Reading mutations in a nanobody against ComYC

The target is the ComYC protein from Staphylococcus: MTTLILALLPTILKLTSFYLNTAQNNEDIQFEFFRRDLLKEKMTTQNNYEIENAYTIKLKKDKDVIRYIYKNRKIYKNINQKGNITLLNHVLSTRILKTNDNIVKLLITTGETNDEHKEILFI

The starting nanobody, numbered sequentially rather than by an antibody scheme: QVQLVESGGGLVQVGGSLRLSCVVSGSIDSNYYMGWYRQAPGKRREMVADINNAGELYYAGSVKGRFTISRDNAKKTSYLQMNNVKPEDTGVYYCRLIDEETYWGQGTQVTVSS

Folding the sequences together gives this model.
């Protein structure tokens, strides 16, 4: 028993490290993708967006209505209320603040209760 | 049950071209994004190109003008055309699909040699 456990420990540690590194990399990818997607839509809609409610940013793009929605610890994008594309997971909170008439500050907290990451986006 | 299978990787000389394919099997929503990411040894995985459900394209600055992403919705396939490849393009290329869930392929190796 003890010898088998000691023989497996290096393998278990390598697998654990791989899993943790992959999870962190995926979170970074998700946030960067969400950031780019939102800023691209804002730019292509010529800043024609509105804060629909405390949890929703709405953009009108030609014939489409695009929404970014915080709900159930996730940020979703939907198009014409069809299908939800999950852009960000593990979202603990969001806050939409106006800093002046033309600039909106998004405060987004992601991660776990004991390991939070705070992100700020200006749109 | 959704699976992404990459193919088309291999050895390519500097300045050459390579075409990667990613085939999606299983049931997915009608609205989804597909993309290509890469990871070089010792580096974090980074975005290479993405295409959304409306056909809008995103490229990393390092590949813009050299790489082209496309997709064939009938075949549920994404393509990455890599032209004028450079040594820094070496790495494992991963296909990614996002609908309500996120799916990754197992990766395909691209090696650029002089």
């Amino acid at each position: 028993m003890t010898t088998l456990i000691l023989a497996l420990l290096p393998t278990i540690l390598k697998l654990t490290s791989f899993y943790l590194n992959t999870a962190q990399n995926n979170e970074d990818i998700q946030f960067e993708f969400f950031r780019r997607d939102l800023l691209k839509e804002k730019m292509t809609t010529q800043n024609n967006y509105e804060i629909e409610n405390a949890y929703t940013i709405k953009l009108k793009k030609d014939k489409d209505v695009i929404r970014y929605i915080y709900k159930n610890r996730k940020i979703y994008k939907n198009i014409n209320q069809k299908g939800n594309i999950t852009l960000l997971n593990h979202v603990l909170s969001t806050r939409i603040l106006k800093t002046n008439d033309n600039i909106v500050k998004l405060l987004i907290t992601t991660g776990e209760t004991n390991d939070e990451h705070k992100e700020i986006l200006f749109i | 049950q959704v699976q992404l299978v990459e193919s088309g990787g291999g050895l390519v000389q500097v300045g050459g071209s390579l075409r990667l394919s990613c085939v999606v099997s299983g049931s997915i929503d009608s609205n989804y994004y597909m993309g290509w990411y890469r990871q070089a040894p010792g580096k974090r995985r980074e975005m290479v190109a993405d295409i959304n459900n409306a056909g809008e394209l995103y490229y990393a600055g390092s590949v813009k003008g050299r790489f082209t992403i496309s997709r064939d919705n009938a075949k549920k396939t994404s393509y990455l055309q890599m032209n004028n490849v450079k040594p820094e393009d070496t790495g494992v290329y991963y296909c990614r699909l996002i609908d309500e869930e996120t799916y990754w392929g197992q990766g395909t190796q691209v090696t650029v040699s002089s």

All structures and binding effects here are computed, and however reasonable they look, none has been measured.

Q: With the starting nanobody as the template, what does Y33H in CDR1 do?

A: It is predicted to impair binding severely. The nanobody's Y33 rests against target F33, D37 and I85 and forms hydrogen bonds with D37 and K77. With histidine, no reliable binding pose emerges. The smaller ring probably cannot both cover the hydrophobic surface and reach those polar partners.

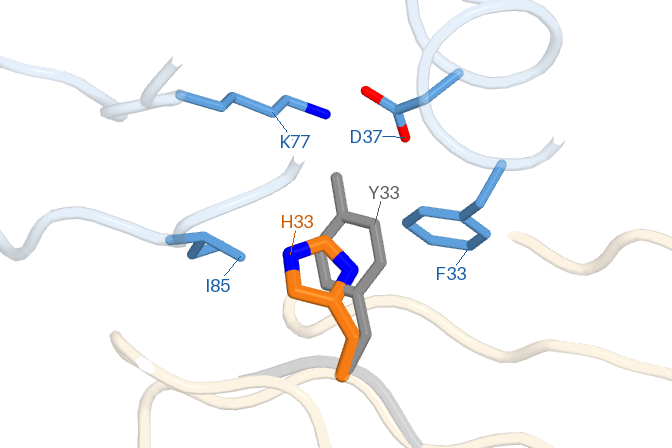
Y33H is overlaid on the template's pose, with the old side chain gray, the new one orange, and target F33, D37, K77 and I85 blue. Each close-up shows one of several predicted models, with close polar atoms joined by dashes; only those that persist from model to model count as bonds in the text.

Q: What about T102D, in CDR3?

A: Predicted binding is badly impaired. The template's T102 only grazes target Q30, yet the aspartate design cannot be placed with confidence. So faint a contact does not explain the result, though bringing a charge to the interface without a partner may be costly.

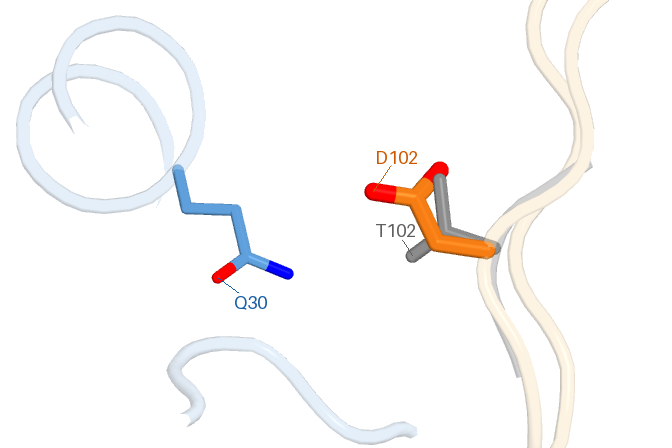
T102D is overlaid on the template's pose beside target Q30.

Q: How does Y33Q/D50L/D99Y, with a mutation in each CDR, fare?

A: It is predicted to impair binding greatly, and its pose is uncertain. Besides removing the Y33 ring, it alters D50, which lies against target F33, and D99, whose backbone hydrogen bonds to that of target T86. Losing the tyrosine is a plausible cause, but the mutations cannot be judged separately.

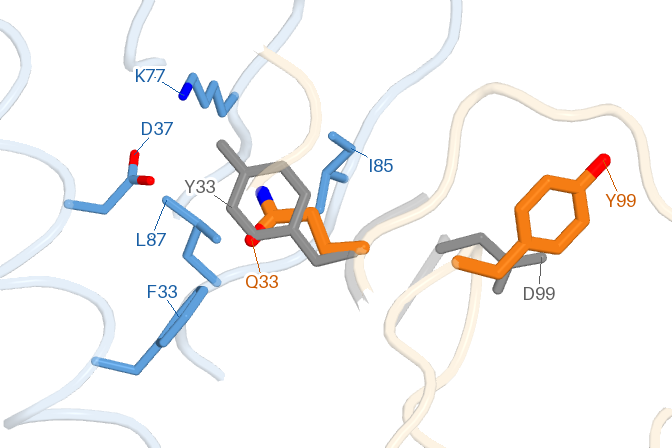
Y33Q and D99Y are overlaid on the template's pose with target F33, D37, K77, I85 and L87.

Q: What happens with D50W/N53F in CDR2?

A: The pair is predicted to impair binding. In the template, D50 meets target F33 and N53 just brushes target I79. Aromatic rings might seem natural partners for these hydrophobic residues, but no dependable pose results. One or both rings may be too bulky for the space.

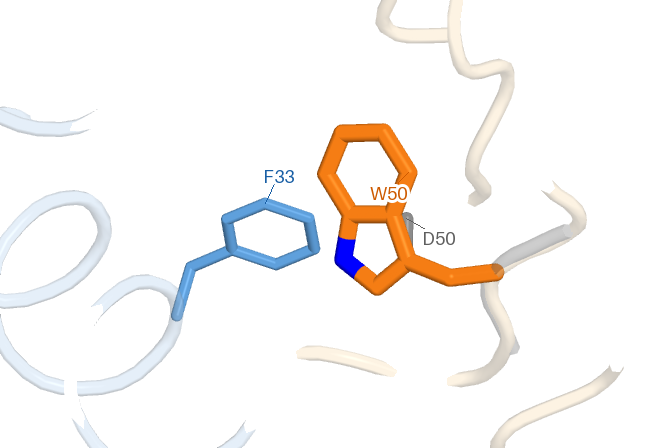
D50W is overlaid on the template's pose next to target F33.

Q: And Y33L/Y58F/I98P, again spread over the three CDRs?

A: A large impairment of binding is predicted, with no convincing pose. Leucine cannot make the hydrogen bonds of Y33, phenylalanine removes the hydroxyl from Y58, which leans on target K40, and proline replaces I98, which touches target F33 and I85. Proline also constrains the backbone. Any of these could contribute.

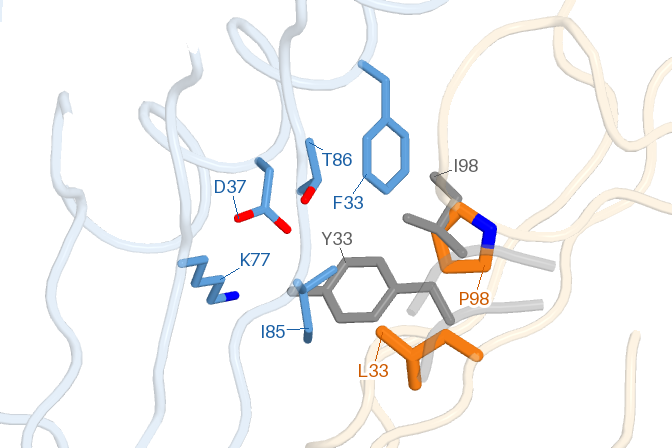
Y33L and I98P are overlaid on the template's pose with target F33, D37, K77, I85 and T86.

Q: What does Y58E, at the end of CDR2, do?

A: It is predicted to impair binding sharply. The nanobody's Y58 lies against target K40, so glutamate could in principle form a salt bridge, but the design has no trustworthy pose. The broad face of the ring probably offers more here than an opposite charge.

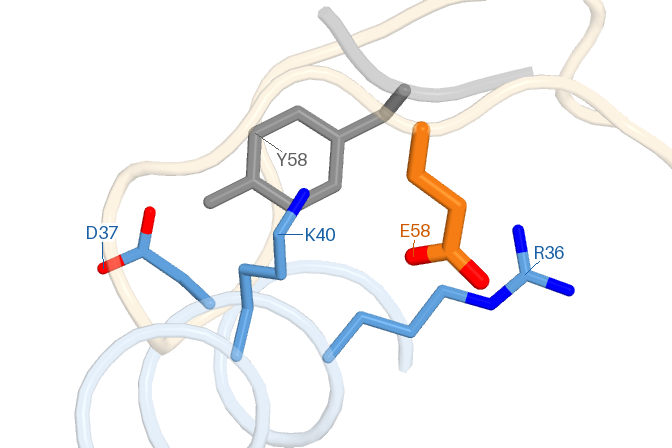
Y58E is overlaid on the template's pose near target R36, D37 and K40.

Q: How does N31Y in CDR1 compare with the template?

A: It is predicted to improve binding. The nanobody's N31 touches target I85 and hydrogen bonds to the backbone of target K82. Tyrosine gives up that bond but covers both I79 and I85, hydrophobic residues on the target's strands. Burying them likely outweighs the lost bond, even though nanobody R96 also leaves target F33 and I98 leaves target I85. This design becomes the template.

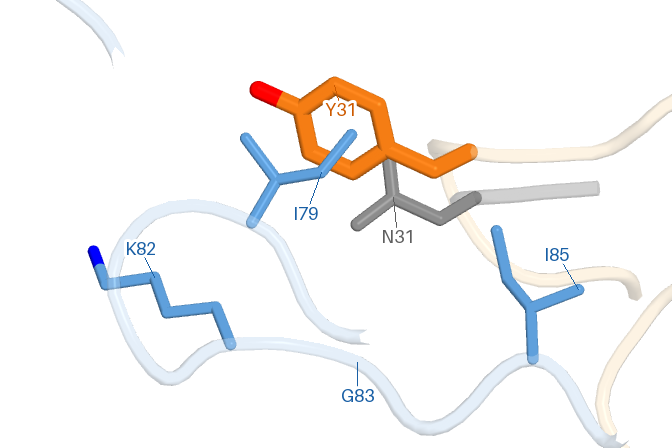
N31Y is shown with target I79, K82, G83 and I85.

Q: What comes of I98M/D99R/T102K, all in CDR3?

A: Binding is predicted to be heavily impaired. In the template, I98 contacts target F33, D99 pairs with the backbone of target T86, and T102 skims target Q30 and T86. No credible pose remains after the mutations. The added positive charge may be unwelcome near target K74, but no single cause is isolated.

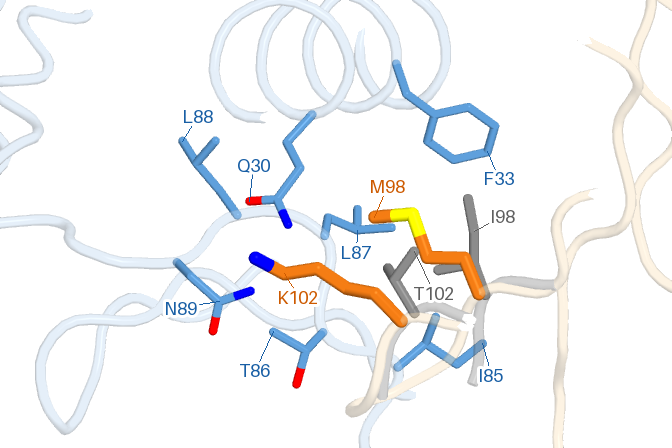
I98M and T102K are overlaid on the template's pose with target Q30, F33 and I85 through N89.

Q: What is the effect of N52H/T102I, in CDR2 and CDR3?

A: Together they are predicted to improve binding. The nanobody's N52 has no lasting contact, whereas histidine settles against F33, R36 and D37 on the target's helix and hydrogen bonds to R36. I102 makes fuller contact with target Q30 and T86 than threonine does. Elsewhere, nanobody N53 gains a hydrogen bond to target E41, R96 returns to target F33, and E56 loses its salt bridge with target K61. Both new side chains seem to fill unused space, so neither gets sole credit. Both enter the template.

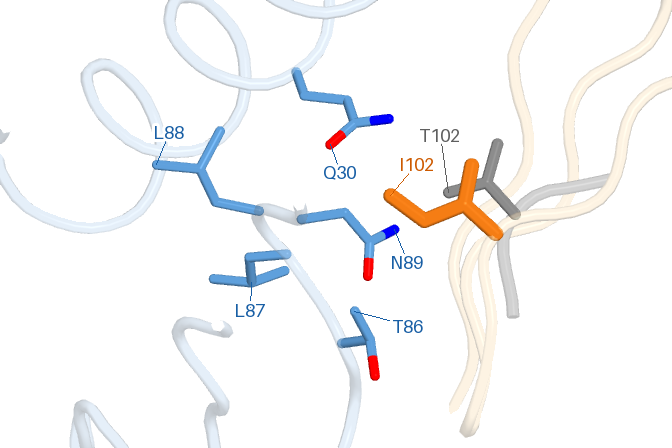
T102I is shown with target Q30 and T86 through N89.

Q: How does A54L/Y58Q/R96T, spanning CDR2 and CDR3, turn out?

A: It is predicted to impair binding greatly, leaving the pose unresolved. The template's A54 is in slight contact with target K61, Y58 now rests on target R36, and R96 on target F33. Shrinking the latter two side chains may strip cover from the target's helix, while the part played by leucine is unclear.

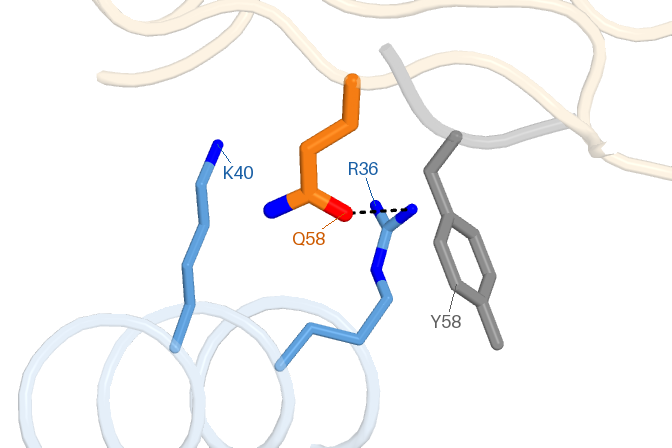
Y58Q is shown with target R36 and K40.

Q: What about G55D/D99Y/I102Q, in the same two loops?

A: An improvement in binding is predicted. Q102 keeps the contact with target Q30 and adds hydrogen bonds to the backbone of target T86 and L87, which isoleucine's side chain cannot make. Y99 retains the backbone pairing with target T86, and nanobody position 55 has no persistent contact before or after. Nanobody Y31 also spreads onto target K82 and G83, while R96 leaves target F33. Glutamine offers the most visible explanation, though it is not tested alone. All three mutations join the template.

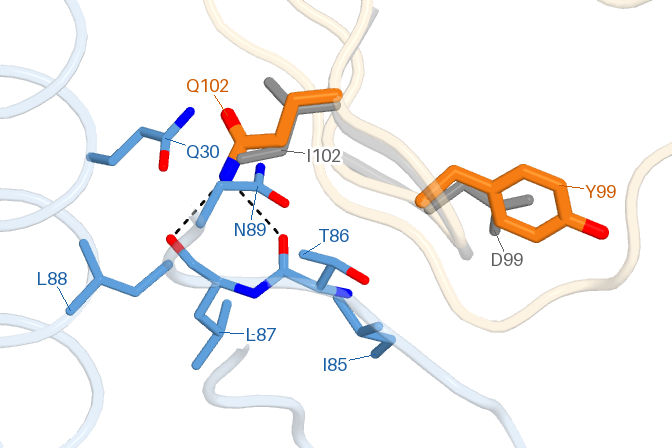
I102Q and D99Y are shown with target Q30 and I85 through N89.

Q: What if H52N/Q102T restores two starting residues?

A: The reversal is predicted to impair binding. N52 loses histidine's contact with target F33 and its hydrogen bonds to target R36 and D37. T102 loses the bonds to the target's backbone and only grazes Q30 and T86. Nanobody Y33 regains target D37, but E56 comes close to the like-charged target E41. The shorter side chains apparently lack the reach, though their separate costs are unknown.

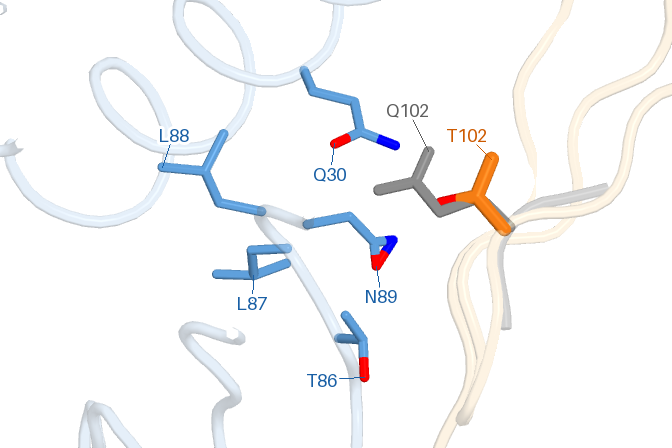
Q102T is shown with target Q30 and T86 through N89.

Q: What does Y32E in CDR1 do?

A: It is predicted to impair binding. The nanobody's Y32 only brushes target I85, and glutamate makes no stable contact. The clearer change is next door, where Y31 loses target I79, K82 and G83. This suggests that Y32 helps hold the loop in position for its neighbor.

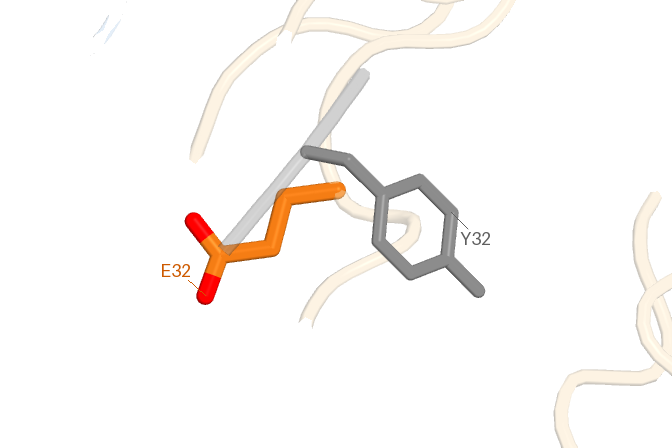
Y32E is shown with the old nanobody overlaid on the new pose and no target residue near enough to draw.

Q: How does Y58Q fare by itself?

A: Predicted binding is impaired. The template's Y58 lies against target R36, which glutamine scarcely reaches. An aromatic ring can offer a flat surface to arginine's long side chain and charged tip, and a flexible amide is probably a poor substitute.

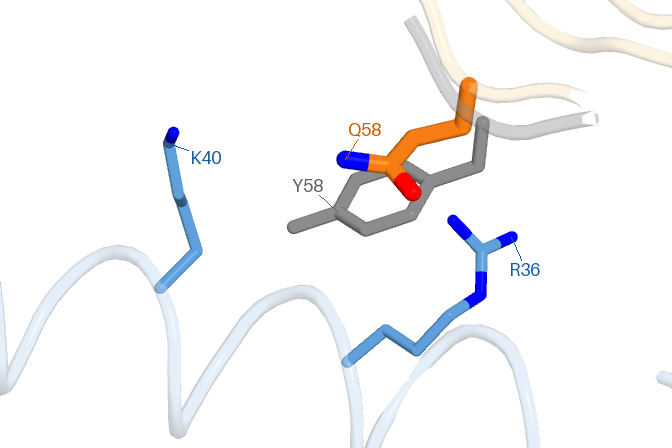
Y58Q is shown beside target R36 and K40.

Q: And Y58N, at the same position?

A: This too is predicted to impair binding. Asparagine keeps a contact with target R36, and nanobody Y33 gains a hydrogen bond to target D37. However, H52 no longer nestles against target F33 and R36, and Y31 slips off target K82. The tyrosine at 58 may therefore support the surrounding fit as well.

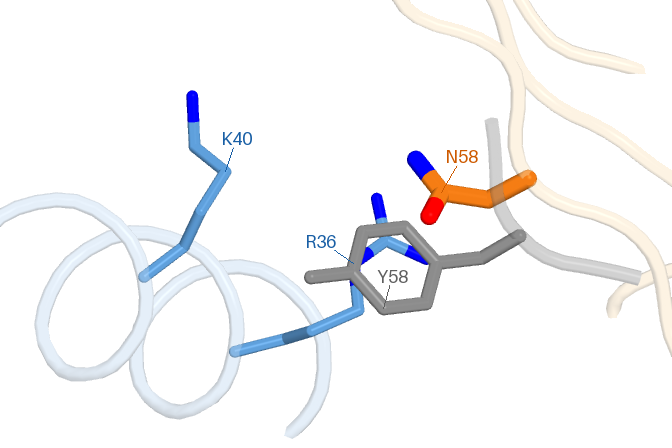
Y58N is shown beside target R36 and K40.

Q: What happens with D50N/Y58Q in CDR2?

A: The pair is predicted to impair binding severely. N50 still touches target F33 but loses the salt bridge that D50 makes with target R36 in this template. Q58 touches and hydrogen bonds to that arginine, while H52 loses its close fit against it. Since Y58Q alone costs less, the negative charge at nanobody position 50 probably matters.

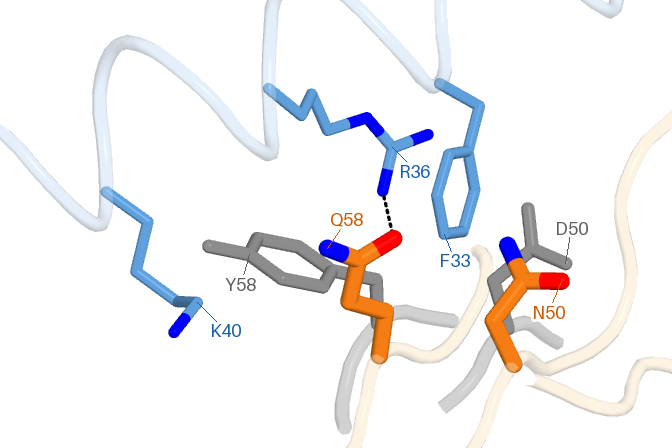
D50N and Y58Q are shown with target F33, R36 and K40.

Q: What is the effect of Y99F/E101Q in CDR3?

A: Binding is predicted to stay about the same. F99 keeps the backbone hydrogen bond to target T86, which needs no side-chain hydroxyl. Q101 gives up the salt bridge between E101 and target K74 with little apparent cost, perhaps because water competes for that pairing. The template is unchanged.

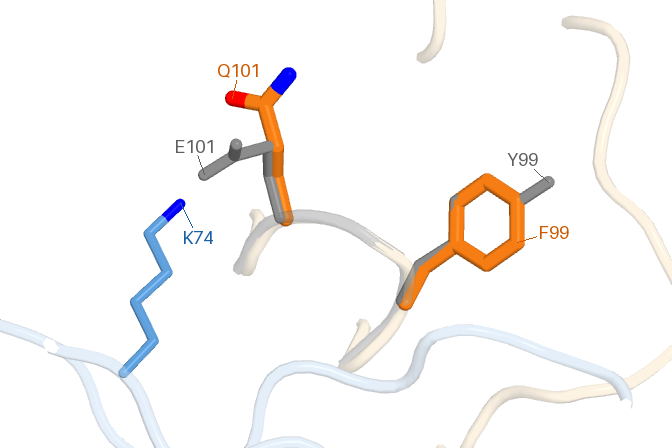
Y99F and E101Q are shown with target K74.

Q: How does Y33M/E56A/E100K, with a mutation in each CDR, compare?

A: It is predicted to impair binding greatly. M33 touches target F33, D37 and K77, but loses tyrosine's hydrogen bond to K77 and its contact with I85. A56 still meets target K40 but cannot form the salt bridge of E56. K100 keeps the backbone bond to target T86 while losing contact with N84. New contacts from nanobody M47 and Y58 to target R36 evidently do not compensate, and the cost cannot be assigned to one mutation.

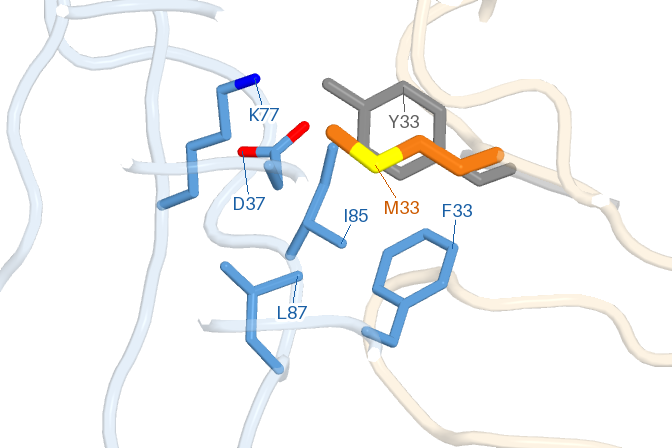
Y33M is shown with target F33, D37, K77, I85 and L87.

The best design overall carries N31Y/N52H/G55D/D99Y/T102Q. It has a confidently modelled interface and is predicted to bind far better than the starting nanobody.

Its sequence is: QVQLVESGGGLVQVGGSLRLSCVVSGSIDSYYYMGWYRQAPGKRREMVADIHNADELYYAGSVKGRFTISRDNAKKTSYLQMNNVKPEDTGVYYCRLIYEEQYWGQGTQVTVSS

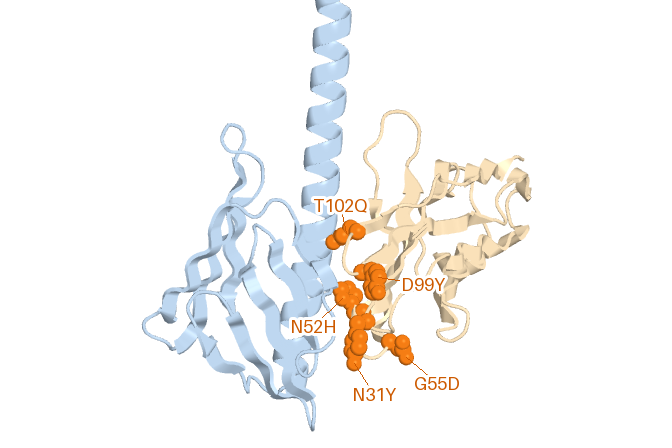
The final complex shows the target in pale blue and the nanobody in pale orange, with side chains that differ from the start as orange spheres.

Against ComYC, the predictions favor a nanobody that covers both the helix around target F33 and the neighboring strands. On the helix, they favor aspartate at nanobody position 50 and tyrosine at 58 against target R36, with histidine at 52 reaching target F33, R36 and D37. Y33 links helix and strands, and every design that replaces it fares much worse. Nanobody I98 also covers target F33, and E56 pairs with target K40. Framework residues Y37, R45 and W104 surround target I29, and R44 pairs with target D28, though these framework contacts are untested.

On the strands, the predictions favor tyrosine at nanobody position 31 over target I79 and I85, with Y32 kept beside it. The backbone at 99 and 100 bonds to target T86, and a long, uncharged side chain seems to suit 102, where glutamine reaches the backbone of target T86 and L87. The hydroxyl at 99 and the charge at 101 appear dispensable, at least together. The predictions argue against giving up the tyrosines at 32, 33 or 58, neutralizing or enlarging D50, and placing a charge at 102.